# Nanobody design against a cytochrome c domain-containing protein

The nanobody covered a mostly helical surface on a cytochrome c domain-containing protein from Alphaproteobacteria, where leucines and isoleucines lay among charged and polar side chains. All structures and binding outcomes described here were computational predictions, not measurements.

Target sequence: MFLSIIILPQVIKADDLFDLGKKIFLEKGNCTTCHTLNDANSYGNVGPNLDEIKPDIARILLAVTNGIGVMPSYEGELSKSEIIAVATYVAQITN

Starting nanobody: EVQLVESGGGLVQAGGSLRLSCVASGIIDDDTFLAWYRQPPGNERDWVATIWQRHLNYADSVKGRFTVSRDNAKNTLYLQMNSLEPEDTATYYCWDFDERIWGQGTLVTVSS

In silico complex, binder last:
């Protein structure tokens, strides 16, 4: 008799939204070219140093969605869930 | 036009509890991104908590003491505040990212 053992490992689940946000920051969002954020090994200096300004999540959401100054709008490039994810990541790691 | 109205604020002694409500005039659902912020007297607005789908997030200063939740059938966002401290004294605001709106705020005063 063979029982299929469903192994439910005790996974230390990183917040799925946090992990997606970091991935967006590094890849699809390409945020590293302009921003400093130490957790992402990002050292761009065209835009603000995120570790210094420690933006709240509302400010990040609006900046990513609408753009601000030389920072482009990501509406249409990133989905709503991707924008929320990257904003969540930045807010959590800097605050 | 969507509006958010906070209520439930008041004066409470340190160690006490309050439950704040934020009623939306429009429909909220699991995909609506909602947040609580607070503005201590003479200071800027600080993030407190967010809720989106199953994801709940809290500022470090309130973890373990505050709980955010919502009741979509009532279009209401909640903030349960326990073990209140004088440092929690602030006007509390809810924020709806999708509508880009803030509520009017409800004042919480925690006395020692």
């Amino acid at each position: 008799m063979f029982l299929s053992i469903i192994i439910l490992p005790q996974v230390i689940k990183a917040d799925d939204l946090f992990d997606l946000g970091k991935k967006i920051f590094l890849e699809k969002g390409n945020c590293t070219t302009c921003h400093t954020l130490n957790d992402a090994n990002s050292y761009g200096n065209v835009g603000p140093n995120l570790d210094e300004i420690k933006p709240d999540i509302a400010r990040i959401l609006l900046a990513v969605t609408n753009g601000i100054g030389v920072m482009p709008s990501y509406e249409g490039e990133l989905s709503k869930s991707e924008i929320i994810a990257v904003a969540t990541y930045v807010a959590q790691i800097t605050n | 036009e969507v509006q958010l109205v906070e209520s439930g604020g008041g004066l409470v002694q340190a160690g006490g509890s309050l439950r704040l409500s934020c009623v939306a005039s429009g429909i909220i659902d699991d995909d609506t991104f909602l947040a609580w912020y607070r503005q201590p007297p003479g200071n800027e607005r600080d993030w407190v908590a967010t809720i989106w789908q199953r994801h709940l997030n809290y500022a470090d200063s309130v973890k373990g003491r505050f709980t955010v939740s919502r009741d979509n059938a009532k279009n209401t966002l909640y903030l349960q505040m326990n073990s209140l401290e004088p440092e929690d004294t602030a006007t509390y605001y809810c924020w709806d990212f999708d509508e880009r709106i803030w509520g009017q705020g409800t004042l919480v005063t925690v006395s020692s």

Residues were numbered sequentially along each chain, without an antibody numbering scheme. At the start, binder Phe33, Trp47, Trp52, Trp95 and Phe97 covered a hydrophobic patch that included target Leu17, Ile57, Ala58, Leu61, Leu62 and Ile84. Binder Asp31 and Asp98 both paired with target Lys80. Each mutant was made from, and compared with, the best design so far, called the reference.

## The CDR2 and CDR3 edges

His55Arg+Phe97Tyr left predicted affinity about level. In CDR2, Arg55 kept the histidine's contact with target Leu17 but lost its hydrogen bond to Asp15, and binder Arg54 lost its salt bridge to target Asp16. In CDR3, Tyr97 stayed against target Leu61 and exchanged packing on Leu62 for a hydrogen bond to Thr65. Gains and losses may have cancelled, and the starting design remained the reference.

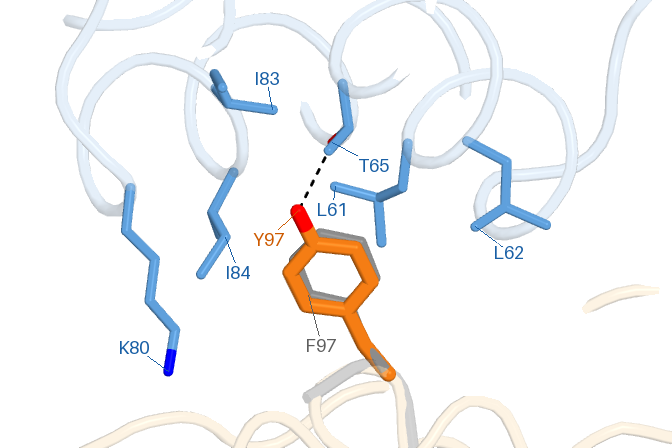
Phe97Tyr near target Leu61, Leu62 and Thr65, with the old side chain in gray, the new one in orange and target residues in blue. In every panel, a dashed line is a polar contact in that particular model; the description keeps to bonds found in a majority of the models.

Asp31Glu+His55Phe was far inferior by the score and was dropped. The mutant could not be placed reliably on the target, so its contacts were unknown. Phenylalanine could not have reproduced the histidine's hydrogen bond to target Asp15, and glutamate lengthened a side chain paired with target Lys80, but this mutant did not separate the two effects.

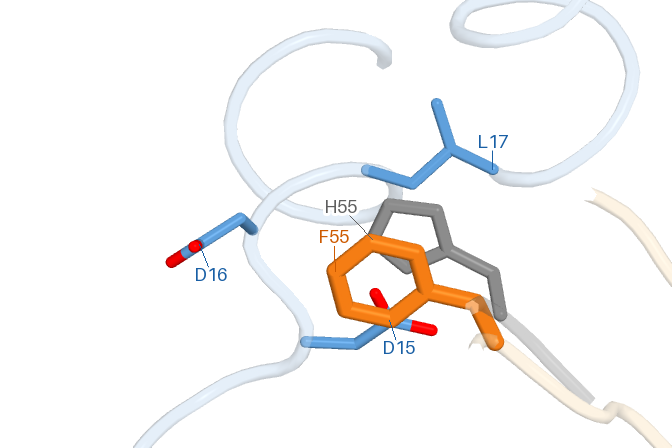
His55Phe, overlaid on the earlier design's pose, beside target Asp15, Asp16 and Leu17.

With His55Tyr+Arg100Glu, predicted affinity rose. Where histidine had touched target Leu17 and bonded to Asp15, tyrosine lay against Ala14, Asp16 and Leu17 and hydrogen-bonded to Asp16. Binder Glu100 kept the arginine's contact with target Leu62 and added a hydrogen bond to Asn66, whose amide is a natural partner for a carboxylate. Binder Trp95 also reached target Leu62, while binder Thr50 drew away from target Ile57. Either mutation could have supplied the gain, and both entered the reference.

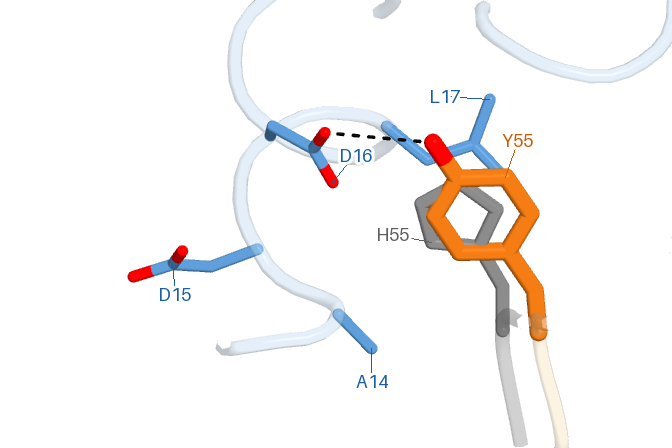
His55Tyr beside target Ala14, Asp15, Asp16 and Leu17.

## The hydrophobic patch around target Leu61 and Ile84

Phe97Val was predicted to weaken binding greatly and was discarded. In the reference, the ring rested on target Leu61, Leu62 and Thr65. The mutant gave no dependable binding geometry, but a short, branched valine was probably unable to cover the same surface.

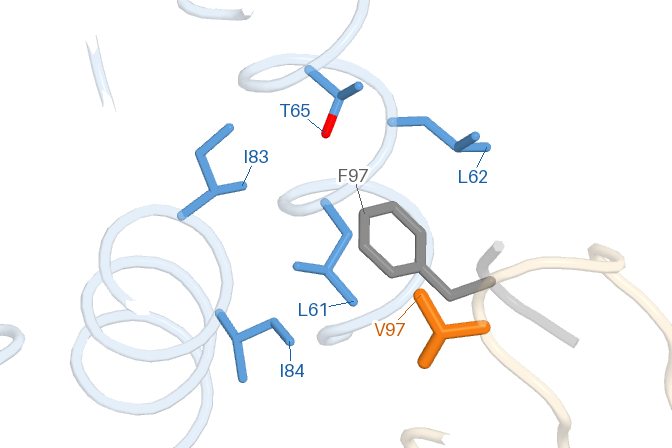
Phe97Val with target Leu61, Leu62, Thr65, Ile83 and Ile84.

Asp31Glu+Trp52Gly made predicted affinity fall steeply, and neither mutation was kept. The nanobody's placement was again uncertain. Binder Trp52 had spanned target Leu17, Ser81 and Ile84, so removing its side chain was a plausible cause, although the accompanying change opposite target Lys80 could have contributed.

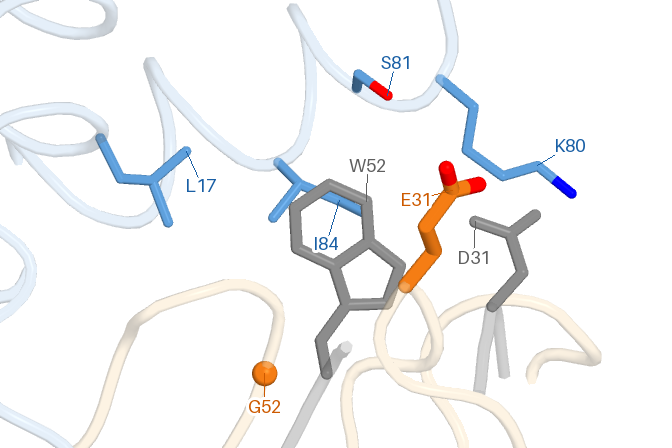
Asp31Glu+Trp52Gly with target Leu17, Lys80, Ser81 and Ile84.

Phe97Tyr, this time alone, was predicted to strengthen binding and joined the reference. The ring kept target Leu61, left Leu62 and gained Lys80 and Ile84, while its contact with Thr65 became a hydrogen bond. Tyrosine appeared to suit a hydrophobic surface with a hydroxyl at its border. The result also suggested that His55Arg had masked this benefit earlier, though the background differed.

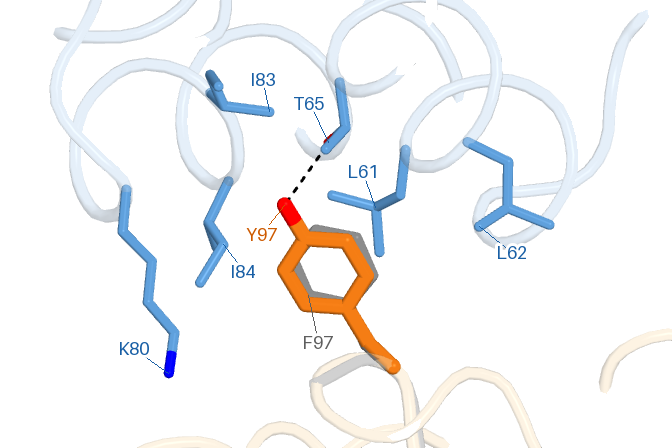
Phe97Tyr among target Leu61, Leu62, Thr65, Lys80 and Ile84.

## The rim at target Thr88 and Gln92

Predicted affinity was higher with Asn57Arg, which was carried forward. In the reference, this CDR2 asparagine only grazed target Thr88 and Gln92. Arginine lay against Thr88 and hydrogen-bonded to Gln92, probably because its longer side chain brought both a packing surface and hydrogen-bond donors within reach.

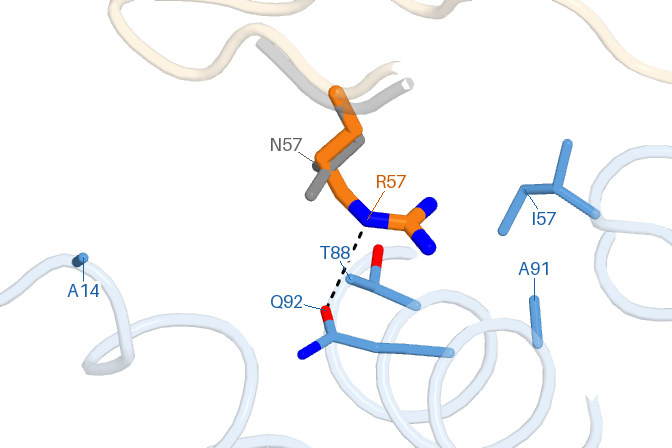
Asn57Arg near target Thr88, Ala91 and Gln92.

## The aromatic contacts of CDR3 and CDR2

Tyr97Asn was predicted to be highly damaging and was rejected. Asparagine retained only target Leu61, losing the packing on Lys80 and Ile84 and the bond to Thr65. Binder Trp95 also came off target Leu61. A polar group without the ring's reach was apparently insufficient.

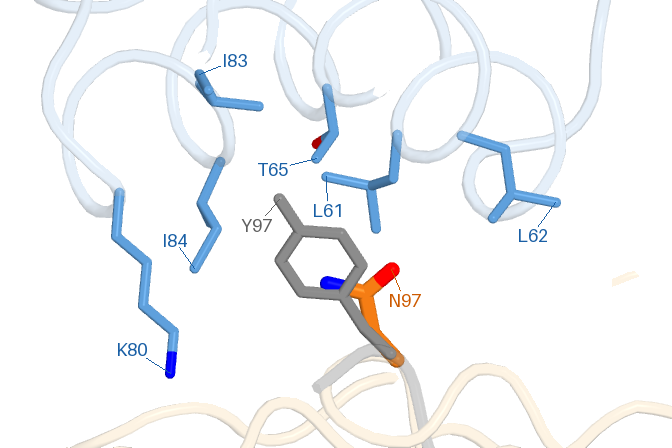
Tyr97Asn with target Leu61, Thr65, Lys80 and Ile84.

Tyr97Val was far inferior to the reference by the score, so tyrosine stayed. Valine likewise touched only target Leu61. Binder Trp47 gained contact with target Asp56, but binder Tyr37, Arg57 and Trp95 respectively lost a hydrogen bond to the target's Ala58 backbone and packing on its Thr88 and Leu61. These scattered changes suggested that the ring helped seat the whole nanobody.

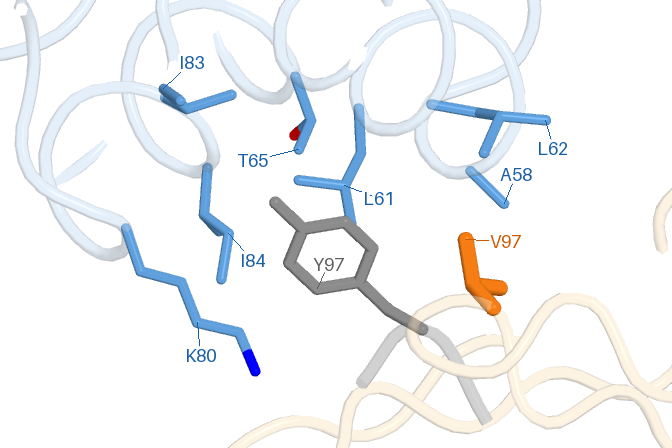
Tyr97Val with target Ala58, Leu61, Thr65, Lys80 and Ile84.

For Trp52Gln, predicted affinity was much lower, and tryptophan was retained. No trustworthy pose emerged from which to read new contacts. Together with the glycine mutant, this suggested that target Leu17, Ser81 and Ile84 called for a broad, largely nonpolar side chain.

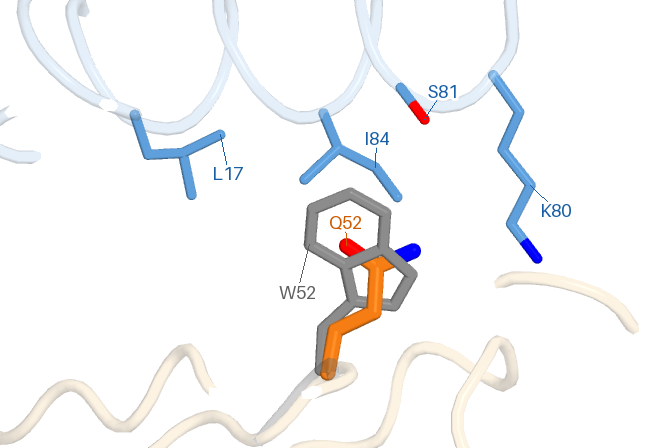
Trp52Gln, overlaid on the earlier design's pose, with target Leu17, Lys80, Ser81 and Ile84.

## Around target Lys80 and Asp16

Asp98Trp was predicted to weaken binding sharply and was set aside. Tryptophan leaned on target Lys80 in place of the aspartate's salt bridge, and binder Asp31 lost both its salt bridge and its backbone hydrogen bond to that lysine. Added bulk seemed a poor substitute for this charged network.

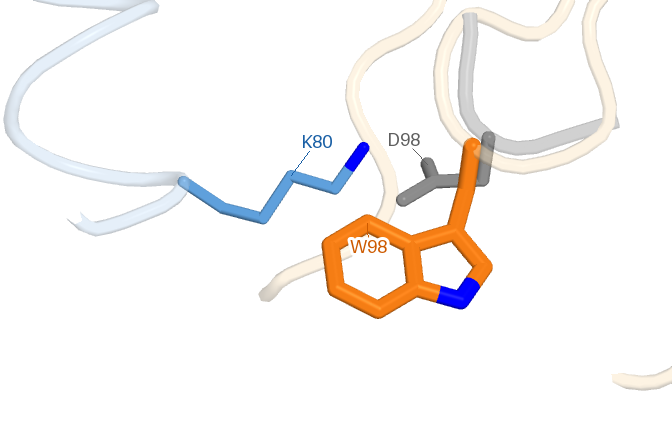
Asp98Trp beside target Lys80.

After Tyr55Arg, predicted affinity fell, leaving the reference unchanged. Arginine still touched target Leu17 but lost the tyrosine's packing and hydrogen bond at Asp16. As in the earlier Arg55 mutant, binder Arg54 lost its salt bridge to target Asp16. Adjacent arginines may have interfered with each other despite the acidic target surface nearby.

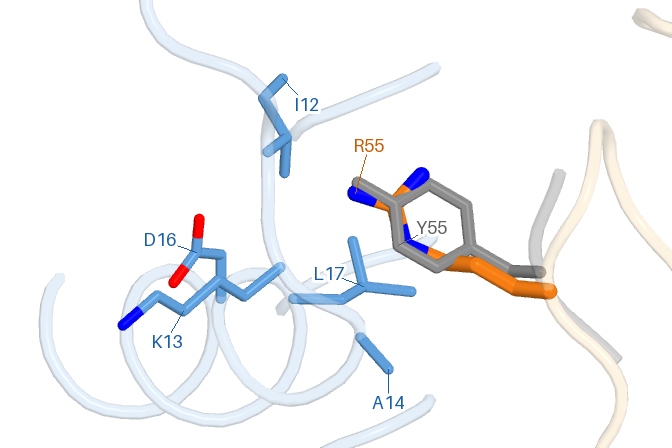
Tyr55Arg near target Ile12, Lys13, Ala14, Asp16 and Leu17.

Tyr97Trp was inferior by the score, though less so than the small replacements, and was not adopted. Tryptophan kept target Leu61, Lys80 and Ile84 and added Ile83, while binder Asp31 gained packing on target Lys80. However, the new ring touched target Thr65 without bonding to it. Wider contact apparently did not compensate for losing tyrosine's hydroxyl or its fit.

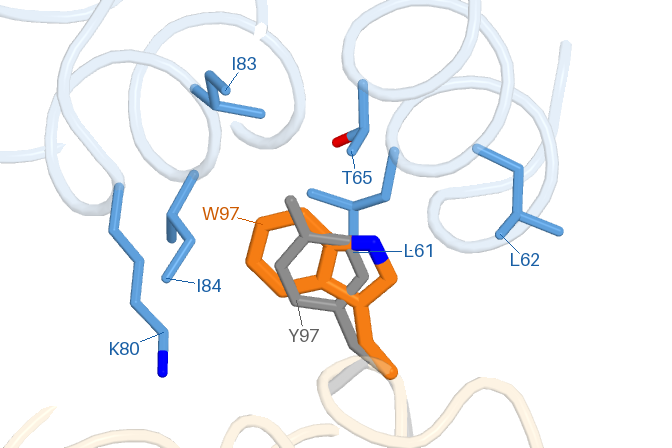
Tyr97Trp among target Leu61, Thr65, Lys80, Ile83 and Ile84.

Asp31Glu alone was predicted to be tolerated, with no clear gain, so aspartate remained. This CDR1 position kept its backbone hydrogen bond to target Lys80 but lost the salt bridge. That salt bridge therefore seemed dispensable here, making His55Phe and Trp52Gly the likelier causes of the earlier losses involving Asp31Glu, although those arose in other backgrounds.

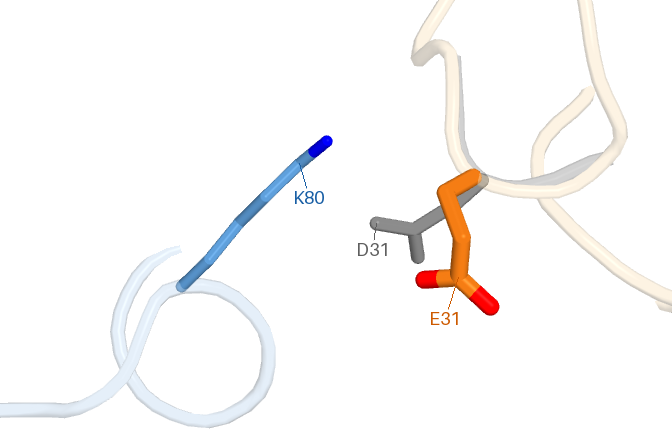
Asp31Glu beside target Lys80.

## Around target Ile57 and Thr88

Phe33Arg+Arg57His was predicted to be severely damaging and was dropped. Without a reliable pose, only the former contacts offered clues. Binder Phe33 had covered target Ile57, Leu61 and Ile84, an unpromising setting for a charge, while histidine may have been too short to replace arginine against target Thr88 and Gln92. Neither mutation was tested alone.

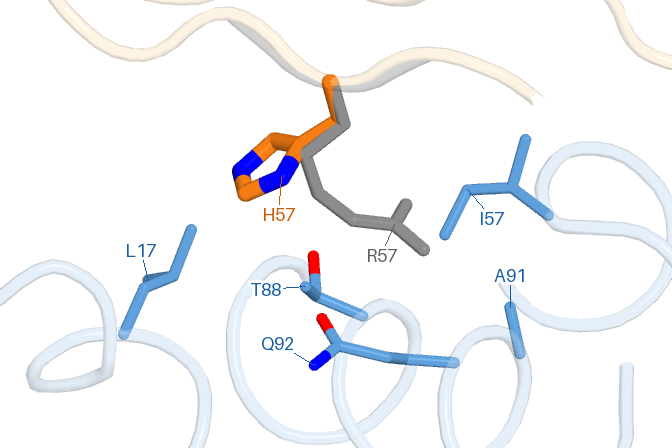
Arg57His, overlaid on the earlier design's pose, near target Ile57, Thr88 and Gln92.

With Thr50Ser, predicted affinity was essentially unchanged, and the reference kept threonine. Binder Thr50 had only brushed target Ile57, and serine made no consistent target contact, so the missing methyl group probably contributed little.

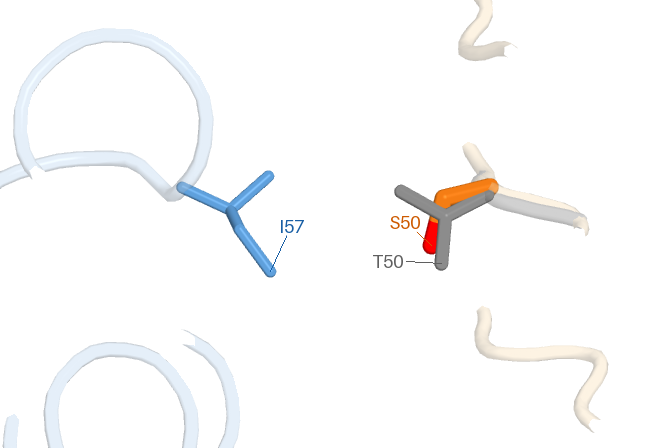
Thr50Ser near target Ile57.

## The interface as a whole

The best design was His55Tyr+Asn57Arg+Phe97Tyr+Arg100Glu. It was far superior to the starting nanobody by the score, and its interface was predicted with confidence.

Its sequence: EVQLVESGGGLVQAGGSLRLSCVASGIIDDDTFLAWYRQPPGNERDWVATIWQRYLRYADSVKGRFTVSRDNAKNTLYLQMNSLEPEDTATYYCWDYDEEIWGQGTLVTVSS

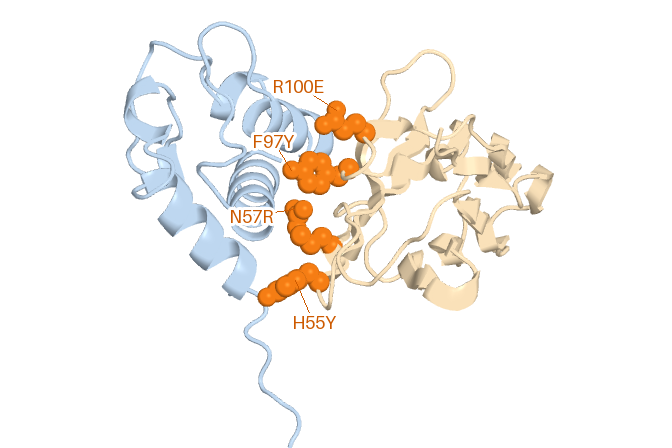
The final complex, with the target in pale blue, the binder in pale orange and side chains that differ from the start as orange spheres.

The predictions favored aromatic cover for the target's hydrophobic patch. The clearest cases were binder Trp52, over target Leu17 and Ile84, and binder Tyr97, which combined packing on target Leu61 with a hydrogen bond to Thr65. At binder position 97, tyrosine outranked phenylalanine and tryptophan, and small side chains fared worst. Binder Phe33, Tyr37, Trp47 and Trp95 completed this surface but were never mutated individually.

Around the patch, the predictions favored binder Tyr55 against target Asp16, Arg57 against target Thr88 and Gln92, and Asp98 against target Lys80. Binder Glu100 bonded to target Asn66, though its own contribution was not isolated, and binder positions 31 and 50 accepted conservative changes. The predictions argued against shrinking the binder's rings at 52 or 97, placing a second arginine beside its Arg54, or trading its charge at 98 for bulk.